The target is a hemerythrin-like domain-containing protein from Sinorhizobium.

Target sequence: MTRQQRAVVWAKPAKEVARRLHPHFVREEEFALPPLSLLGALATGKLAPGMTDVLALTDRLEAELSGMLGEHKEIVAALGDLVAAVKAENMPKYTVFAQKLVLHARTEEEVLYPAAILVGHYVKRVLGR

Starting nanobody, numbered sequentially: QVQLVETGGGLVQTGGSLRLSCKASGRTFGISAMGWFRQAPGKERDFVAKIGIFYGFITYADSVKGRFTISRDNASNMVYLLMNNLKPEDTAVYYCAALIGGFGGGRPSDSNAYWGQGTQVTVSS

Here is the predicted structure of the unmutated complex.
């Protein structure tokens, strides 16, 4: 295959990954990740009344959790298509990229989203109503 | 709690440039983005630009795309708005904001943001 033909073969799967990732990352920035910024202070026993600002975000994460997980499934599927196309071209750099994104999504599902939700529950218990 | 102080406003002729600065200080929790909004006399506060804290995604209002550039310096807690090719319709009080969560594609409510006091930008014909 020529260089241009190889670009065409995996360009569609790569575009699909990007199309799905961008709106998902926007939502993560809006409400899923910011509560994690409290972890350092909470782990050392530091509390401040302003921490209740995260409750709108953690409530939203709880309400939208199934949607976020669904987006992960769609992104993982699109990454699988990319890996298949890139493997045919022997381009291991993009396979490593895809593997890191799958690990990141799994880490969010198993650790980061639960931790953010737990932050919200803890802040409600100790500072909120 | 968080204090936001804008500087860099002033009077400039059509086609001119200004650079606004915003210094953030104090404790912030749950901030997702820093942004700039503007309010012309008799109008509601309108979105200008924002930059995300975690991924750094930048969004502009259509009316300023290609003319304005938002940037952020994490080390100094500064946010900048470089405004080029200014037009009379850019005349407004410009507010720095620390945004909590998204604002649904509309205007943030006061409960979703911390606001600075604003800096006047006046663009003369």
């Amino acid at each position: 295959m020529t260089r241009q033909q190889r670009a065409v073969v995996w360009a569609k799967p790569a575009k699909e990954v990007a199309r799905r990732l961008h709106p998902h990352f926007v939502r993560e920035e809006e409400f899923a990740l910011p509560p994690l910024s409290l972890l350092g202070a909470l782990a050392t026993g530091k509390l401040a009344p302003g921490m209740t600002d995260v409750l709108a975000l953690t409530d939203r994460l709880e309400a939208e959790l199934s949607g976020m997980l669904g987006e992960h499934k769609e992104i993982v599927a699109a990454l699988g298509d990319l890996v298949a196309a890139v493997k045919a071209e022997n381009m291991p750099k993009y396979t490593v990229f895809a593997q890191k994104l799958v690990l990141h999504a799994r880490t969010e599902e198993e650790v980061l989203y639960p931790a953010a939700i737990l932050v919200g529950h803890y802040v409600k218990r100790v500072l909120g109503r | 709690q968080v204090q936001l102080v804008e500087t860099g406003g002033g009077l400039v002729q059509t086609g001119g440039s200004l650079r606004l600065s915003c210094k953030a200080s104090g404790r912030t929790f749950g901030i997702s983005a820093m942004g700039w909004f503007r309010q012309a006399p008799g109008k509601e506060r309108d979105f200008v630009a924002k930059i995300g804290i975690f991924y750094g995604f930048i969004t502009y209002a259509d009316s300023v795309k290609g003319r304005f550039t938002i940037s952020r310096d994490n080390a100094s807690n500064m946010v900048y708005l470089l405004m080029n090719n200014l037009k009379p319709e850019d005349t407004a009080v410009y507010y720095c904001a620390a945004l909590i969560g998204g604002f649904g594609g509309g205007r943030p409510s006061d409960s979703n943001a911390y606001w600075g006091q604003g800096t006047q930008v006046t663009v003369s014909s």

All structures and outcomes described here are computed predictions, not measurements.

## Candidate 1

Within the binder, G56L/F57Y sharply decreases predicted affinity. In the starting design's CDR2, Gly56 makes a backbone hydrogen bond to target Glu29, and Phe57 rests against target His22 and Phe25. The variant cannot be placed reliably on the target, and this pair alone does not show which replacement is responsible.

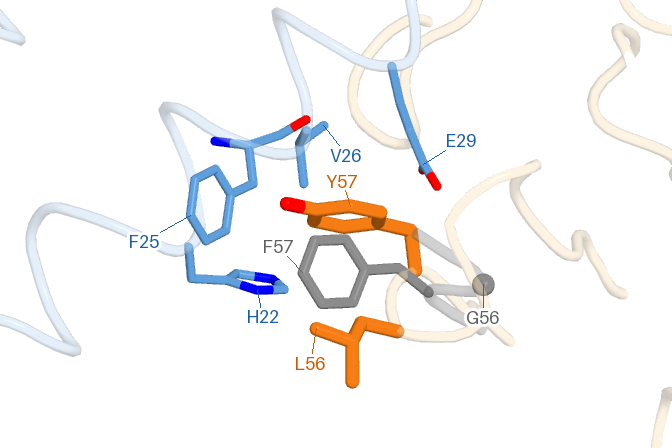
G56L/F57Y laid onto the earlier pose near target His22, Phe25, Val26 and Glu29, with old side chains gray, new ones orange and target residues blue. These views use one predicted model apiece and draw its polar contacts as dashes; the text goes by what most predictions agree on, which may be fewer bonds.

## Candidate 2

I53S is predicted to be beneficial. This CDR2 position only grazes target Glu29 with either side chain, but binder Ser32 gains a hydrogen bond to the backbone of target Glu30. The smaller, polar serine may let the neighboring loops settle more favorably. This variant becomes the incumbent.

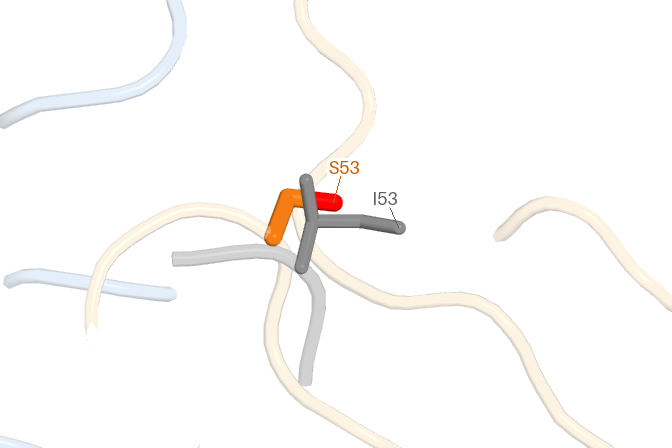
I53S, with no target residue close enough to be drawn.

## Candidate 3

With F57Y, modelled binding is about unchanged, and the incumbent stays. Tyrosine meets target His22 and Phe25 just as phenylalanine does. This tolerance suggests that G56L caused the loss in candidate 1, perhaps because leucine crowds a tight turn.

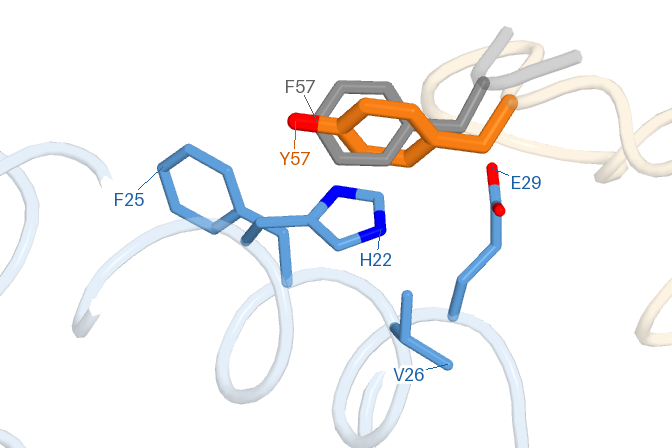
F57Y beside target His22, Phe25, Val26 and Glu29.

## Candidate 4

The R27Y variant is predicted to outperform the incumbent. In CDR1, Arg27 only brushes target Lys46 and Ala48, whereas tyrosine lies against Leu38, Ala41, Ala48 and Met51. An aromatic ring plausibly suits this nonpolar patch better than a positive charge near a lysine.

The loop's other contacts also change. Binder Thr28 gains a hydrogen bond to target Asp53, and binder Ile31 reaches target Pro34 and Leu38, while binder Phe29 gives up target Leu38, Ala48 and Gly50. R27Y is carried forward.

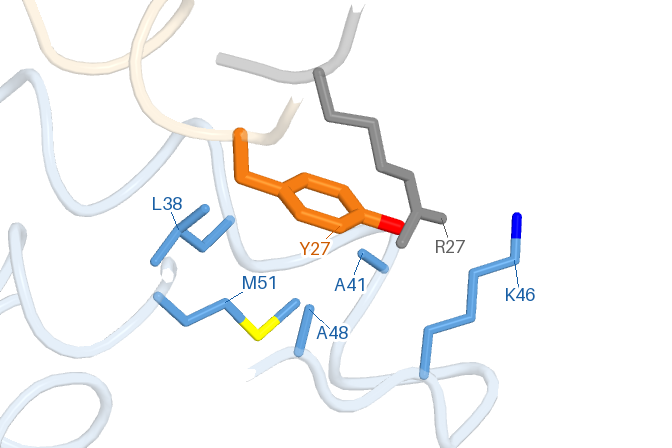
R27Y among target Leu38, Ala41, Lys46, Ala48 and Met51.

## Candidate 5

The computed verdict on F54V/F103G is improved binding. In CDR2, Val54 keeps the backbone hydrogen bond to target Glu29 and the contact with Leu33, and adds Pro34. In CDR3, Phe103 skims target Glu30, and its glycine replacement skims Glu29 and Glu30. Binder Ile100 gains contact with target Leu57. Shedding bulk may allow a closer fit, although neither replacement can be credited individually. Both enter the incumbent.

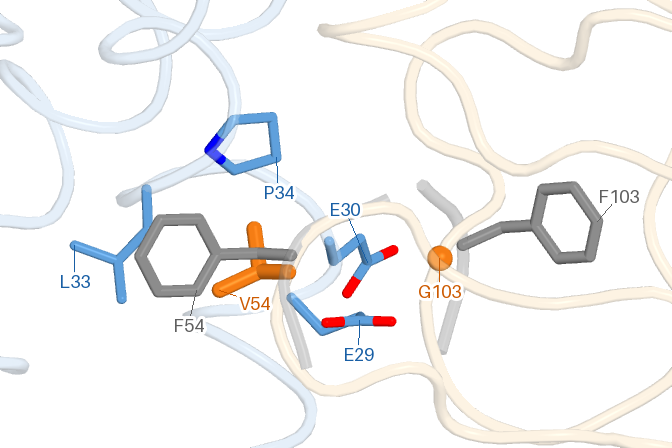
F54V/F103G with target Glu29, Glu30, Leu33 and Pro34.

## Candidate 6

S109D leaves predicted affinity essentially unaltered and is not retained. Neither serine nor aspartate at this CDR3 position makes a steady contact with the target, which probably explains why the added charge matters little.

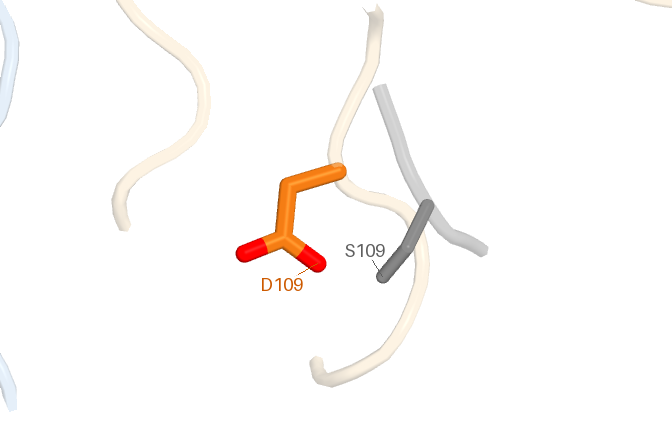
S109D, with no target residue near enough to be shown.

## Candidate 7

G101Y is predicted to be strongly detrimental. In CDR3, Gly101 lightly touches target Glu30 and Leu57, and with tyrosine there, no dependable binding arrangement emerges. The ring may not fit, or the loop may need glycine's flexibility. The incumbent stands.

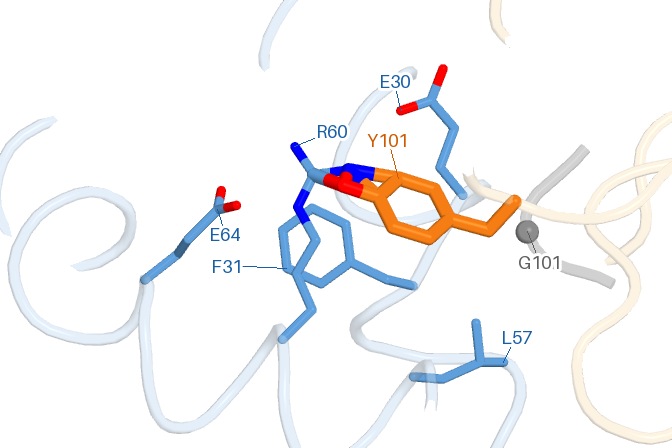
G101Y with target Glu30, Phe31, Leu57, Arg60 and Glu64.

## Candidate 8

With M34L/Y55F, modelled binding is greatly weakened, and both replacements are discarded. Binder position 34, in CDR1, has no steady target contact with either residue. In CDR2, Phe55 retains tyrosine's contacts with target Phe25, Glu29 and Leu33 and its backbone bond to Glu29, but it lacks the hydroxyl and loses the hydrogen bond to Glu28.

The pose also shifts. Binder Tyr27 trades target Ala41 for Gly50, while binder Thr28 and Ile31 lose target Asp53 and Pro34, respectively. Binder Phe29 gains target Leu38, and binder Ser32 bonds to the target's Glu30 backbone. The missing hydroxyl is a plausible cause of the decline, but M34L could also disturb the loop's support.

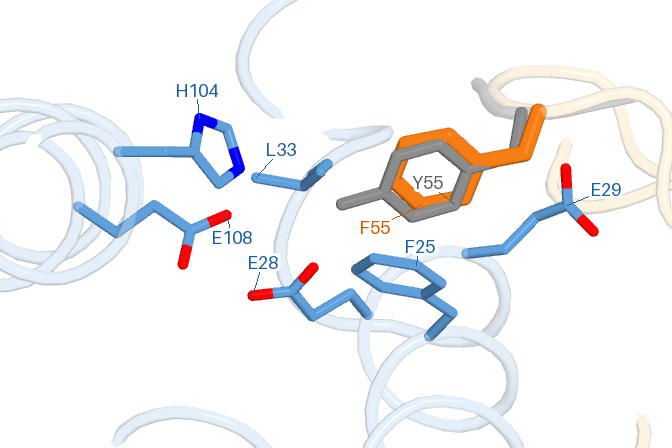
Y55F with target Phe25, Glu28, Glu29, Leu33, His104 and Glu108.

## Candidate 9

F57Y, applied to the current incumbent, is predicted to perform on par with it and is not adopted. Both rings now contact target His22, Phe25, Val26 and Glu29, and both residues bond to Glu29 through the backbone. Again, the hydroxyl appears to add nothing.

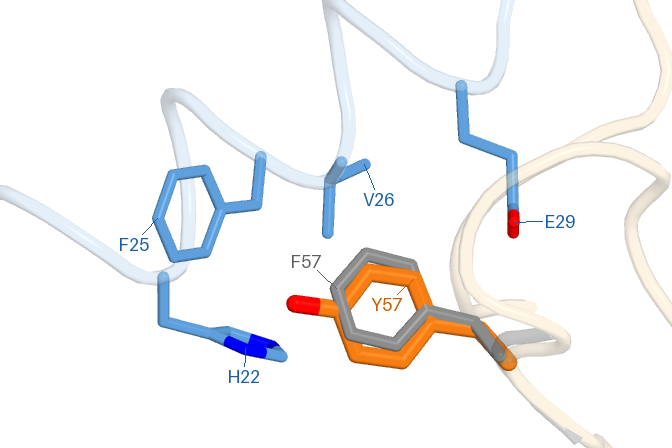
F57Y against target His22, Phe25, Val26 and Glu29.

## Candidate 10

The computed verdict on G52R is severely reduced binding. In CDR2, Gly52 makes a backbone hydrogen bond to target Glu29, and the arginine variant yields no trustworthy complex. Although a positive charge might complement the nearby glutamates, there is probably no room for the side chain. Glycine is kept.

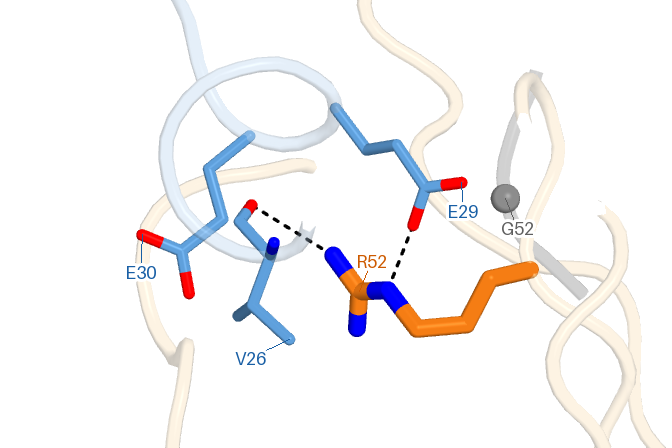
G52R near target Val26, Glu29 and Glu30.

## Candidate 11

G52H greatly decreases predicted affinity and is set aside. Histidine is shorter than arginine and usually neutral, yet it too leaves the binder's placement uncertain. This points to crowding or backbone geometry, more than charge, where binder Gly52 bonds to target Glu29.

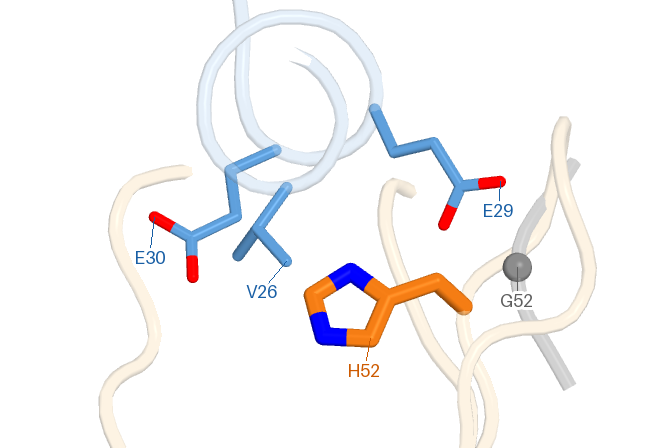
G52H near target Val26, Glu29 and Glu30.

## Candidate 12

F57V is predicted to be highly detrimental, so the incumbent remains. Valine keeps the contact and backbone bond with target Glu29 but no longer reaches His22, Phe25 or Val26. Binder Gly30 also loses its backbone hydrogen bond to target Ser37. Since phenylalanine and tyrosine both serve here, this surface seems to need the reach of an aromatic ring.

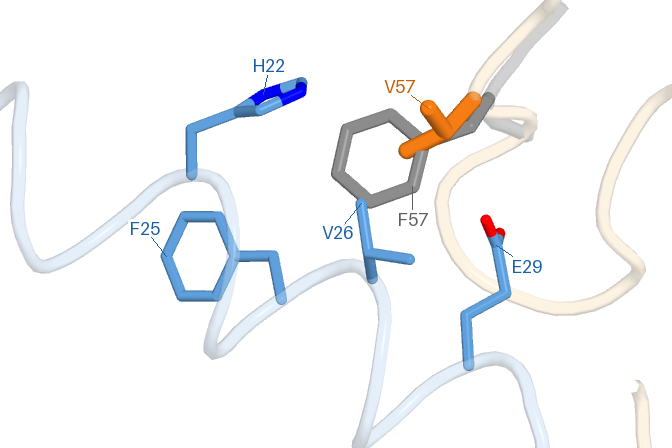
F57V with target His22, Phe25, Val26 and Glu29.

## Candidate 13

With Y27F/I100T, modelled binding falls far below the incumbent's, and neither replacement is kept. Binder Tyr27 lies against target Ala41, Ala48 and Met51, whereas Phe27 holds no steady contact, and neighboring Thr28 loses its hydrogen bond to target Asp53. In CDR3, Ile100 rests on target Leu57, but the smaller, more polar threonine only brushes Asp53 and Leu57. Both sites lose nonpolar contact, so their contributions cannot be separated.

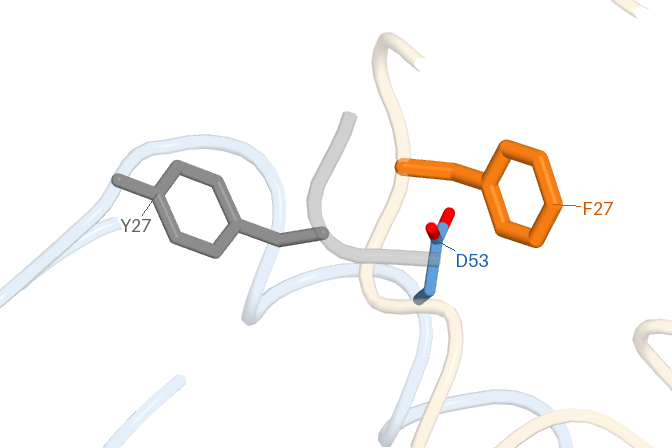
Y27F near target Asp53, with the old binder laid onto the new pose.

## Candidate 14

The G52P variant is predicted to perform far worse than the incumbent and is dropped. No credible pose is found. Proline restricts the backbone and lacks an amide hydrogen, either of which could disrupt the bond to target Glu29. With three dissimilar replacements faring badly, this position likely depends on glycine's small size or flexibility.

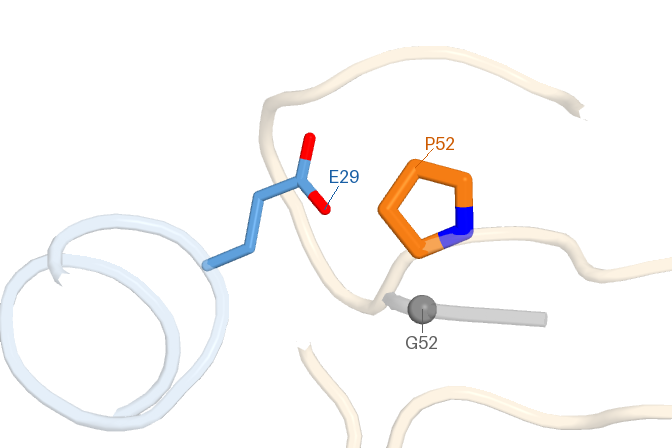
G52P beside target Glu29.

## Candidate 15

The computed verdict on S53T is much weaker binding, and serine stays. In the incumbent, binder Ser53 makes a backbone hydrogen bond to target Glu29, which threonine only grazes. CDR1 also rearranges: binder Phe29 takes over target Ala41 and Met51 from binder Tyr27 and gains target Leu38, while binder Thr28 loses its bond to target Asp53. Threonine and the original isoleucine both branch at the beta carbon, which may hinder the fit that serine allows.

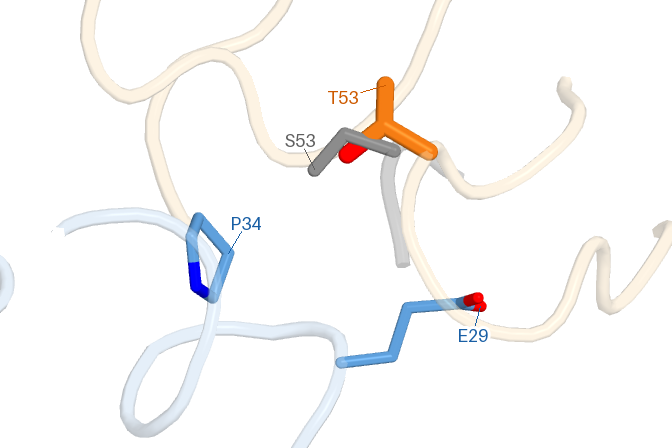
S53T with target Glu29 and Pro34.

## What the predictions favor

The best design is candidate 5, carrying R27Y/I53S/F54V/F103G. Its interface is modelled with confidence, and its predicted binding is far better than that of the starting nanobody.

Final sequence: QVQLVETGGGLVQTGGSLRLSCKASGYTFGISAMGWFRQAPGKERDFVAKIGSVYGFITYADSVKGRFTISRDNASNMVYLLMNNLKPEDTAVYYCAALIGGGGGGRPSDSNAYWGQGTQVTVSS

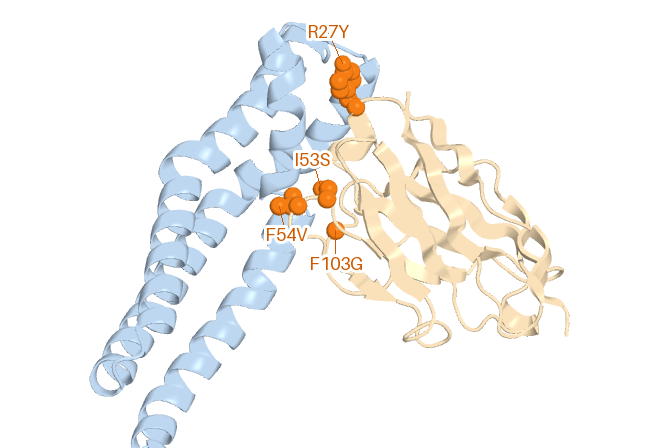
The final complex, with the target pale blue, the binder pale orange and side chains that differ from the start as orange spheres.

The predictions favor a CDR2 whose backbone, from position 52 through 57, hydrogen bonds to target Glu29. That arrangement is best served by glycine at 52, serine at 53 and probably glycine at 56, with a compact valine at 54 accommodated against target Leu33 and Pro34. Binder Tyr55 supplies a ring for target Phe25 and Leu33 and a hydroxyl for Glu28. Position 57 calls for phenylalanine or tyrosine to cover target His22, Phe25 and Val26.

In CDR1, the preferred design sets Tyr27 against target Ala41, Ala48 and Met51, and nonpolar Ile31 against target Pro34, Leu38 and Val54. Binder Thr28 and Tyr114 hydrogen bond to target Asp53, and binder Ile100 covers target Leu57. The models argue against bulk at binder positions 52 and 101, proline at 52, beta branching at 53 and loss of the ring at 57. Evidence from paired replacements also cautions against enlarging Gly56, removing the hydroxyl of Tyr27 or Tyr55, or making Ile100 polar.